# Substitutions in a minibinder for a MarR family regulator

The target is a MarR family DNA-binding transcriptional regulator from Bacillota.

Target sequence: MEYDYREAMKLENQLCFPLYAAARAVTGAYTPYLKALDLTYTQYIVLLVLWEKDGVTVGEICKKLMLDSGTLSPLLKKMKTLGYIVKQHSTDDERAVFIYLTEQGKALQEKAKDIPFKVGQCVKISPEKAKQLYSLLYELLGSNFEL

Starting binder sequence: NSADDENSPLNFAFWMMARSLARLQERERRGMSAEERERDARAAETLLSWANEMLRQLEAAGDPALAGDIEAARELRREIEEFLRRQ

This is the structural model for those sequences.
Amino acid sequence: MEYDYREAMKLENQLCFPLYAAARAVTGAYTPYLKALDLTYTQYIVLLVLWEKDGVTVGEICKKLMLDSGTLSPLLKKMKTLGYIVKQHSTDDERAVFIYLTEQGKALQEKAKDIPFKVGQCVKISPEKAKQLYSLLYELLGSNFEL
Amino acid sequence: NSADDENSPLNFAFWMMARSLARLQERERRGMSAEERERDARAAETLLSWANEMLRQLEAAGDPALAGDIEAARELRREIEEFLRRQ
Repeated sequence: MEYDYREAMKLENQLCFPLYAAARAVTGAYTPYLKALDLTYTQYIVLLVLWEKDGVTVGEICKKLMLDSGTLSPLLKKMKTLGYIVKQHSTDDERAVFIYLTEQGKALQEKAKDIPFKVGQCVKISPEKAKQLYSLLYELLGSNFEL
Repeated sequence: NSADDENSPLNFAFWMMARSLARLQERERRGMSAEERERDARAAETLLSWANEMLRQLEAAGDPALAGDIEAARELRREIEEFLRRQ
């Protein structure tokens, strides 16, 4: 028993650690660019959703970001306080809350437009390996982790 | 040994640009509203600026070993330009 669990418990044998470390390293590469805009990474990915399509429900944002509403709600409250978004209740369904960009929130897109390119240049893997990694990550995410 | 593997200075940004263009081309084939077409044209202009910057960086290195990577980036730029021309 000592042999089995002690080897298996070594950090180098944990899949979770390289996933965690790689995610932290890649999201961390955004920090110098996002700090210049007074944004956190999580605020930035909410903006990515809204810059693609304004006026989406909280539920749609949850699905796109793979976040539960308990995580997303305080994030949106802060973004509203910062002046980037407004919330609007649907007249057709009072439970549906739509999120819209303010003019300030829309204006951030132009200032942030080169961030994906700059961060992508920091990730030093070949395009072929990038394609493989992307496919494997989304395969893993599709395996019923109930996000 | 593939030039896309260990000897390539092309990076995650190149893959992101190629993927983004492929998605724009797919939407074009499906048909788009005038508003969607304008938004996608703006997206493609951004991709073009990134391709030009990547090429400037690669060409500035002055390294003959980068010739294959420069050609790959020029091909991507040509594809982006062709997309824009159809808009």

All structures and binding effects described here are computed, not measured.

## Round 1: F12Q, A13G and R19K

What happens when the binder's first helix takes F12Q, A13G and R19K?

The combination is predicted to be strongly deleterious, so the starting sequence remains the working design. There, binder F12 rests against the target's G120, V123, I125 and A130, binder A13 against F117, G120 and Q121, and binder R19 hydrogen-bonds to Y134. The variant cannot be placed reliably. Polar glutamine may suit that nonpolar patch poorly, and glycine may loosen the helix.

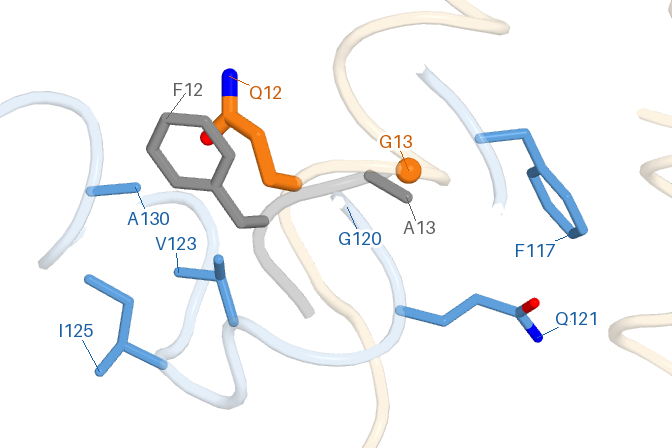
F12Q and A13G near target F117, G120, V123 and I125, with old side chains gray, new ones orange and target residues blue. Each close-up shows one of several predicted models, with close polar atoms joined by dashes; the text follows the consensus of the predictions, so the two can differ.

## Round 2: A13V and M17Q

How do A13V and M17Q fare in the same helix?

They are predicted to be deleterious and are dropped. Binder V13 keeps alanine's neighbors but loses its backbone hydrogen bond to target G120, while Q17 gives up methionine's contact with target F117. Binder F12 also loses several contacts, so branched valine may crowd a close fit, though its effect is not isolated.

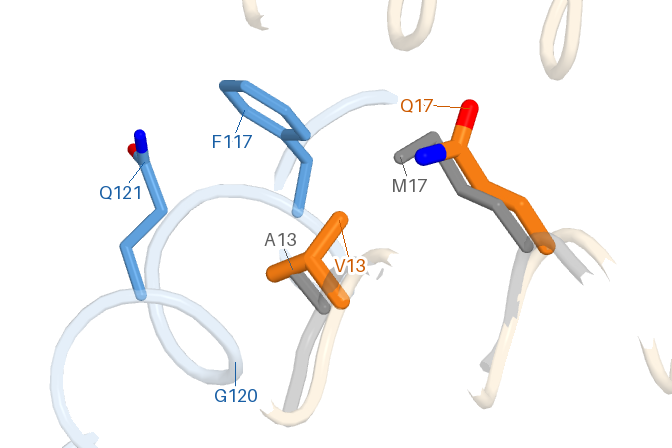
A13V and M17Q beside target F117, G120 and Q121.

## Round 3: N11F, W50M and Q57Y

What about N11F in the opening loop, with W50M and Q57Y in the second helix?

This set is predicted to be strongly deleterious and is discarded. In the working design, binder N11 and Q57 both meet target Q121, while W50 hydrogen-bonds to target D114 and lies against P116 and F117. Methionine cannot replace that bond, but without a dependable model of the complex the cause stays open.

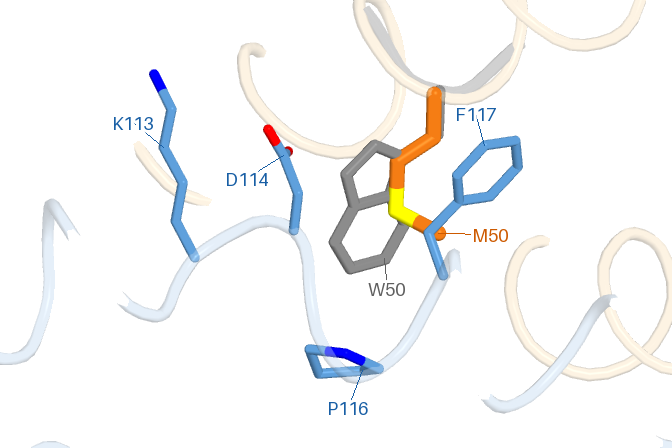
W50M overlaid on the earlier pose, with target K113, D114, P116 and F117.

## Round 4: Q57T

What does Q57T do alone in the second helix?

It is predicted to be neutral, and glutamine stays. The shorter threonine loses the hydrogen bond to target Q121, and binder W50 slips off target P116. Neither contact appears essential here.

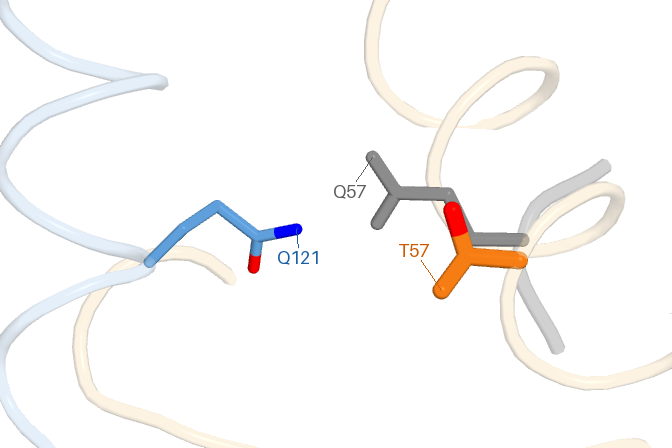
Q57T with target Q121.

## Round 5: N11M, A13Q and W15E

How does the binder respond to N11M, A13Q and W15E, around the start of its first helix?

The predicted effect is strongly deleterious, and none is kept. No trustworthy arrangement of the complex emerges. Binder W15 ordinarily spans target P127, A130, K131 and Y134, a surface that a charged glutamate would probably cover poorly. Glutamine may also be too large where binder A13 approaches target G120.

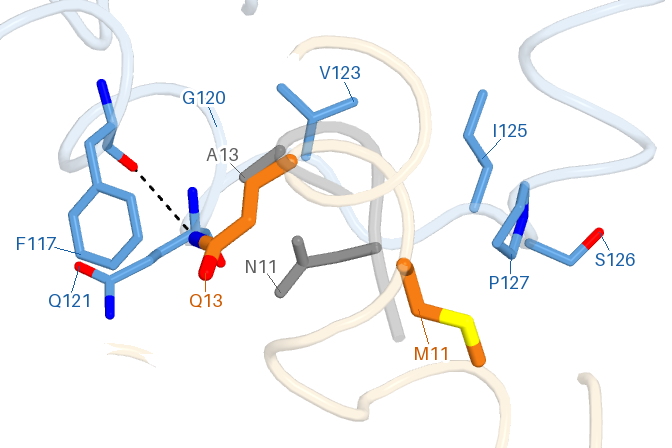
N11M and A13Q near target F117, G120, Q121 and V123.

## Round 6: N11S and W15I

What follows from pairing N11S in the loop with W15I in the first helix?

The pair is predicted to be strongly deleterious and is set aside. Its position on the target is uncertain. Isoleucine is hydrophobic but lacks tryptophan's broad ring, and serine might lose the contact between binder N11 and target Q121. Either could contribute.

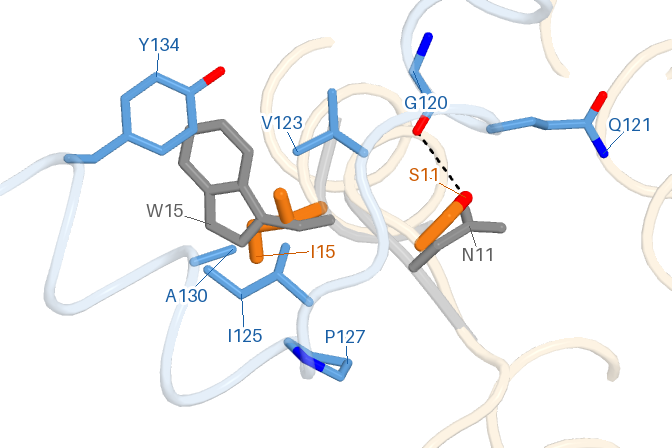
N11S and W15I with target Q121, P127, A130 and Y134.

## Round 7: A3P

What is the effect of A3P, near the binder's amino terminus?

The substitution is predicted to be neutral and is not adopted. Proline reaches target P127, whereas alanine has no lasting contact. An extra touch from this loop apparently adds little.

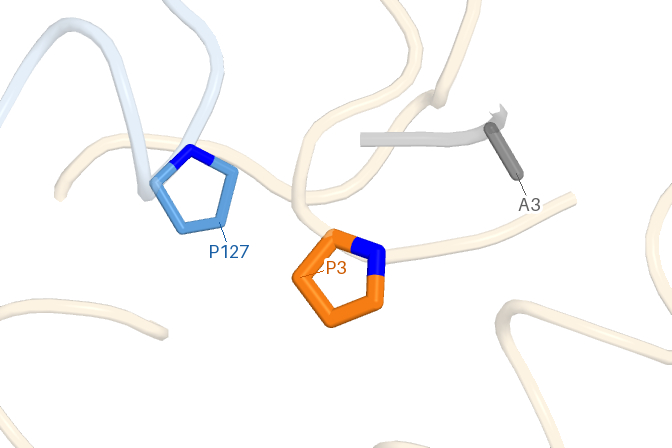
A3P beside target P127, with the old binder overlaid on the new pose.

## Round 8: W15A

How does the first helix fare with W15A alone?

This is predicted to be deleterious, so tryptophan remains. Alanine still touches target P127 but no longer reaches A130, K131 or Y134, and binder F12 loses its packing against target I125. The large ring seems both to cover this target helix and to steady a neighboring contact.

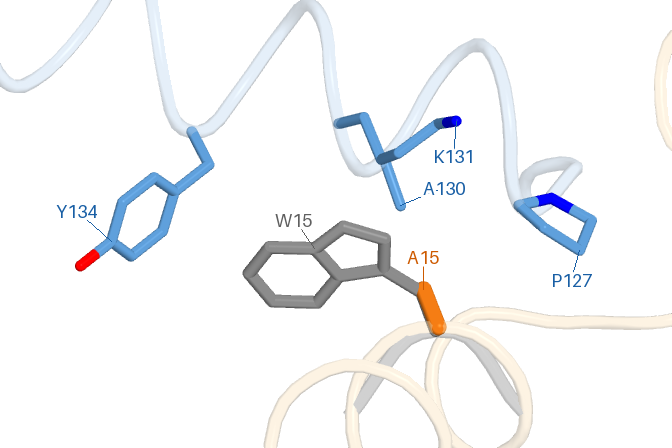
W15A with target P127, A130, K131 and Y134.

## Round 9: F12L

What does F12L do at the start of the first helix?

It is predicted to be beneficial and enters the working design. Leucine keeps the packing against target G120, V123 and I125 but leaves A130. Its backbone hydrogen-bonds to target G120 and V123, where phenylalanine's bonds to V123 and I125. Binder W50 also stops packing against target D114, while keeping their hydrogen bond. The smaller hydrophobic side chain may seat the helix more comfortably against the target's loop.

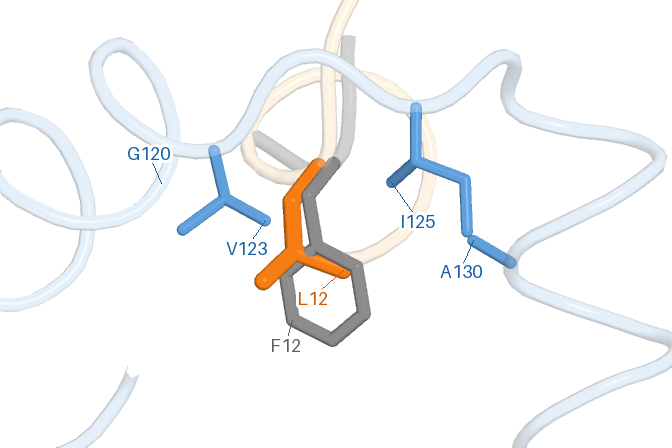
F12L among target G120, V123, I125 and A130.

## Round 10: W15F, R19V and R23L

What comes of W15F, R19V and R23L along the first helix?

Together they are predicted to be deleterious, and the working design stands. Binder F15 retains target A130 and K131 but misses P127 and Y134, and V19 loses arginine's hold on target Y134. Binder position 23 makes no stable contact either way. A new salt bridge from binder E6 to target K129 apparently cannot offset the reduced coverage.

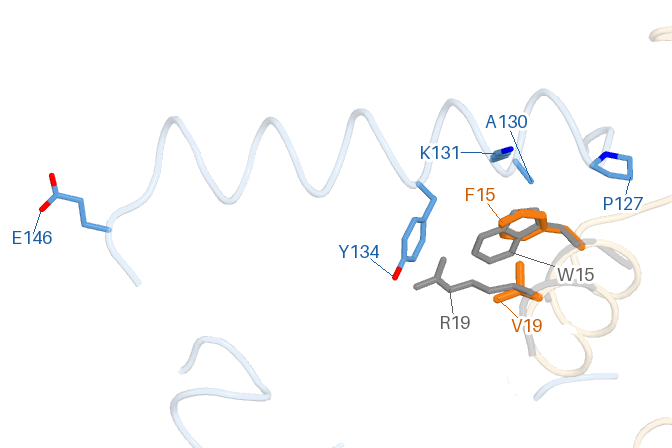
W15F and R19V near target P127, A130, K131 and Y134.

## Round 11: W50F

How does W50F affect the second helix's fit?

The substitution is predicted to be strongly deleterious and is rejected. Phenylalanine lies against target D114 and F117, but loses the hydrogen bond to D114 and the contact with P116. Since round 4 tolerates losing the latter, tryptophan's ring NH, a donor that phenylalanine lacks, may be the important difference.

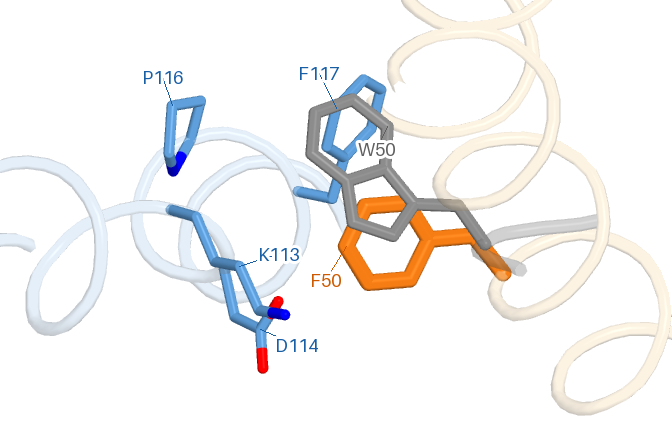
W50F with target K113, D114, P116 and F117.

## Round 12: L12F, E59A and A73V

What if L12F restores phenylalanine, alongside E59A in the second helix and A73V in the third?

The result is predicted to be neutral, so none is carried forward. Binder F12 regains target A130 and its original backbone bonds, and W50 again packs against target D114. Binder positions 59 and 73 form no persistent contacts. Leucine's advantage may therefore depend on context, or be offset by the other two substitutions.

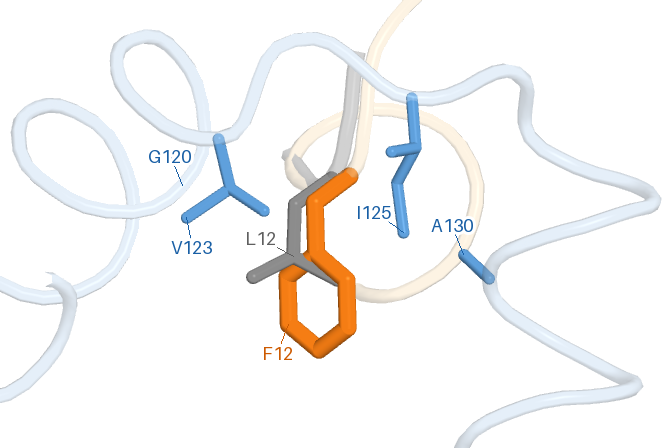
L12F among target G120, V123, I125 and A130.

## Round 13: R19H and T46L

What do R19H in the first helix and T46L in the second do together?

They are predicted to be beneficial, and both join L12 in the working design. Histidine rests against target Y134 without arginine's hydrogen bond. Leucine reaches target K113, which threonine does not, while binder M17 loses contact with target F117. Ring packing against tyrosine and nonpolar contact with lysine's long side chain are both plausible gains, but neither is tested alone.

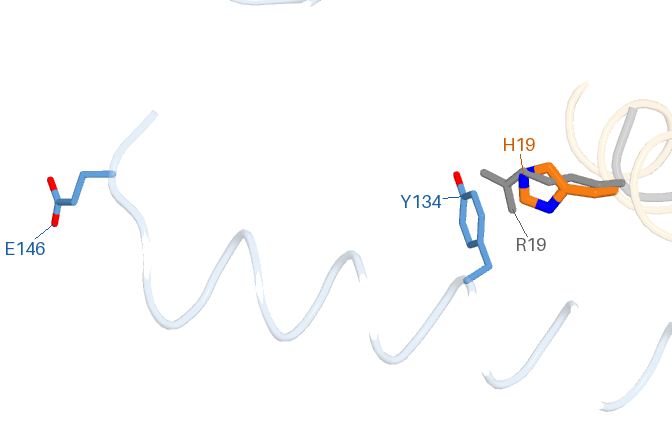
R19H with target Y134 and E146.

## Round 14: P9G, A34P and E71A

How do P9G in the loop, A34P in the second helix and E71A in the third fare?

The trio is predicted to be beneficial and is carried forward. None of these positions holds a target contact before or after, so the contacts do not explain the gain. An effect on the binder's own shape or flexibility is possible.

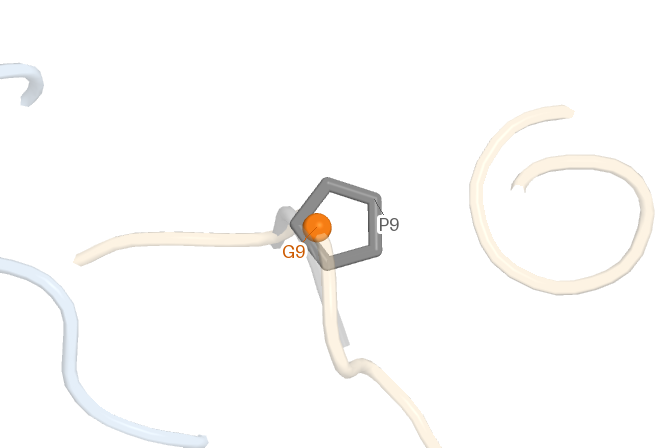
P9G, with no target residue near enough to be drawn.

## Round 15: N11S, R23Y and M54H

What happens with N11S in the loop, R23Y in the first helix and M54H in the second?

These are predicted to be strongly deleterious and are left behind. The variant has no reliable placement. In the working design, binder N11 meets target Q121, R23 grazes target Y134, and M54 leans on target F117. A more polar histidine may suit that aromatic ring less well than methionine. N11S also appears in round 6, but is never isolated.

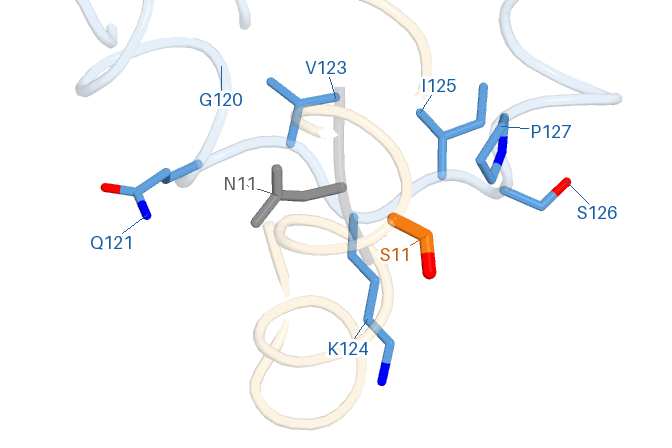
N11S overlaid on the earlier pose, near target G120, Q121, V123 and I125.

## Round 16: W50F and Q57G

How does W50F behave with Q57G in the same helix?

The pair is predicted to be deleterious and is not kept. The hydrogen bonds to target D114 and Q121 both disappear, and binder W15 leaves target P127. Binder M16 and M17 gain contact with target F117, apparently without making up the difference. This fits a preference for tryptophan at position 50, although the penalty is milder than in round 11.

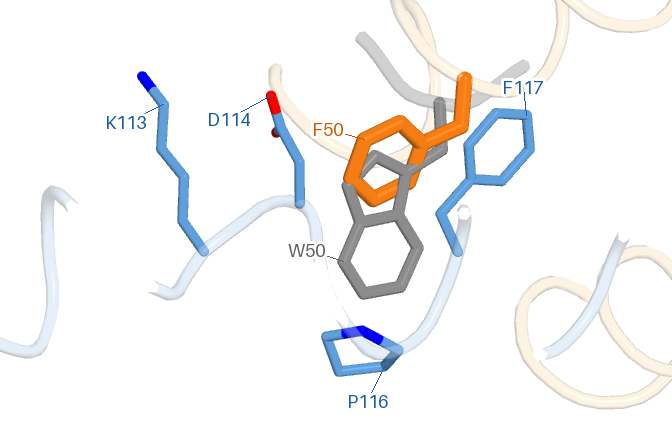
W50F beside target K113, D114, P116 and F117.

## Round 17: R39E

What does reversing a charge with R39E do in the second helix?

Its predicted effect is neutral, and arginine stays. Binder R39 only brushes target E52, and glutamate makes no lasting contact, suggesting that this pairing of opposite charges contributes little.

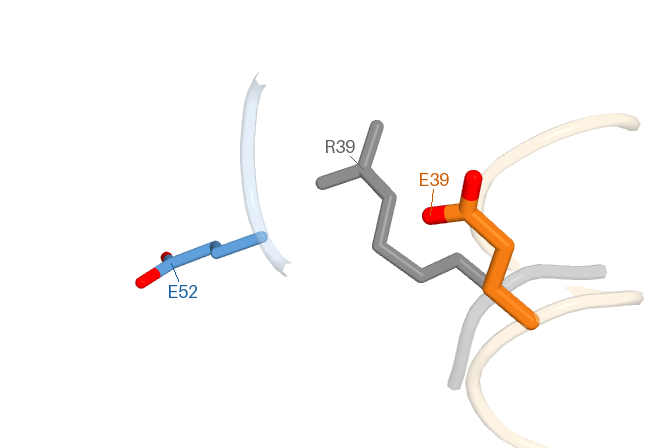
R39E with target E52.

## Round 18: L10R, R39W and E53Q

What about L10R in the loop, with R39W and E53Q in the second helix?

The combination is predicted to be deleterious, leaving the working design unchanged. Binder L10 sits against target P127, whereas arginine only skims I125 and P127. Binder W39 gains packing with target W51 and E52, and Q53 maintains the contact with target F117. Weaker nonpolar packing at the loop may outweigh the added surface, though the effects cannot be separated.

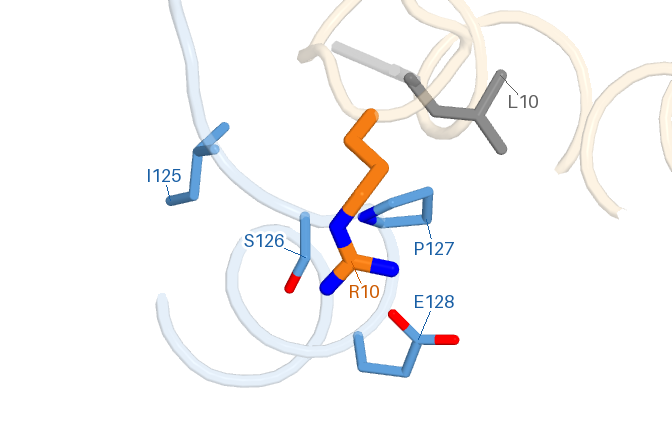
L10R near target I125, S126, P127 and E128.

## The resulting design

The best design overall comes from round 14 and carries P9G, F12L, R19H, A34P, T46L and E71A. Together these are predicted to be strongly beneficial relative to the start, with a confidently modelled interface.

Final binder sequence: NSADDENSGLNLAFWMMAHSLARLQERERRGMSPEERERDARAAELLLSWANEMLRQLEAAGDPALAGDIAAARELRREIEEFLRRQ

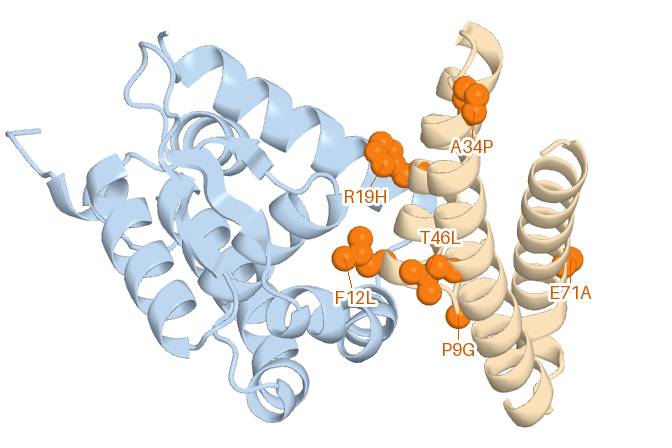
The final complex, with the target pale blue, the binder pale orange and side chains that differ from the start as orange spheres.

## What does this target want from a binder?

In the first helix, the predictions favor a hydrophobic residue at position 12, with leucine ahead when compared alone, and a small alanine at 13. These form backbone hydrogen bonds with target G120 and V123. Position 15 is best served by a broad tryptophan spanning target P127, A130, K131 and Y134.

In the second helix, they favor W50, which hydrogen-bonds to target D114 and joins binder E53 and M54 around target F117. Binder H19 and L46 are favored as a pair, meeting target Y134 and K113, and G9, P34 and A71 as a group.

The predictions argue against shrinking either tryptophan. On less direct evidence, they also discourage polar residues at binder positions 10, 12 and 54, and replacing N11 or A13. Binder positions 3, 39 and 57 each tolerate a substitution, and an added contact does not by itself ensure better predicted binding.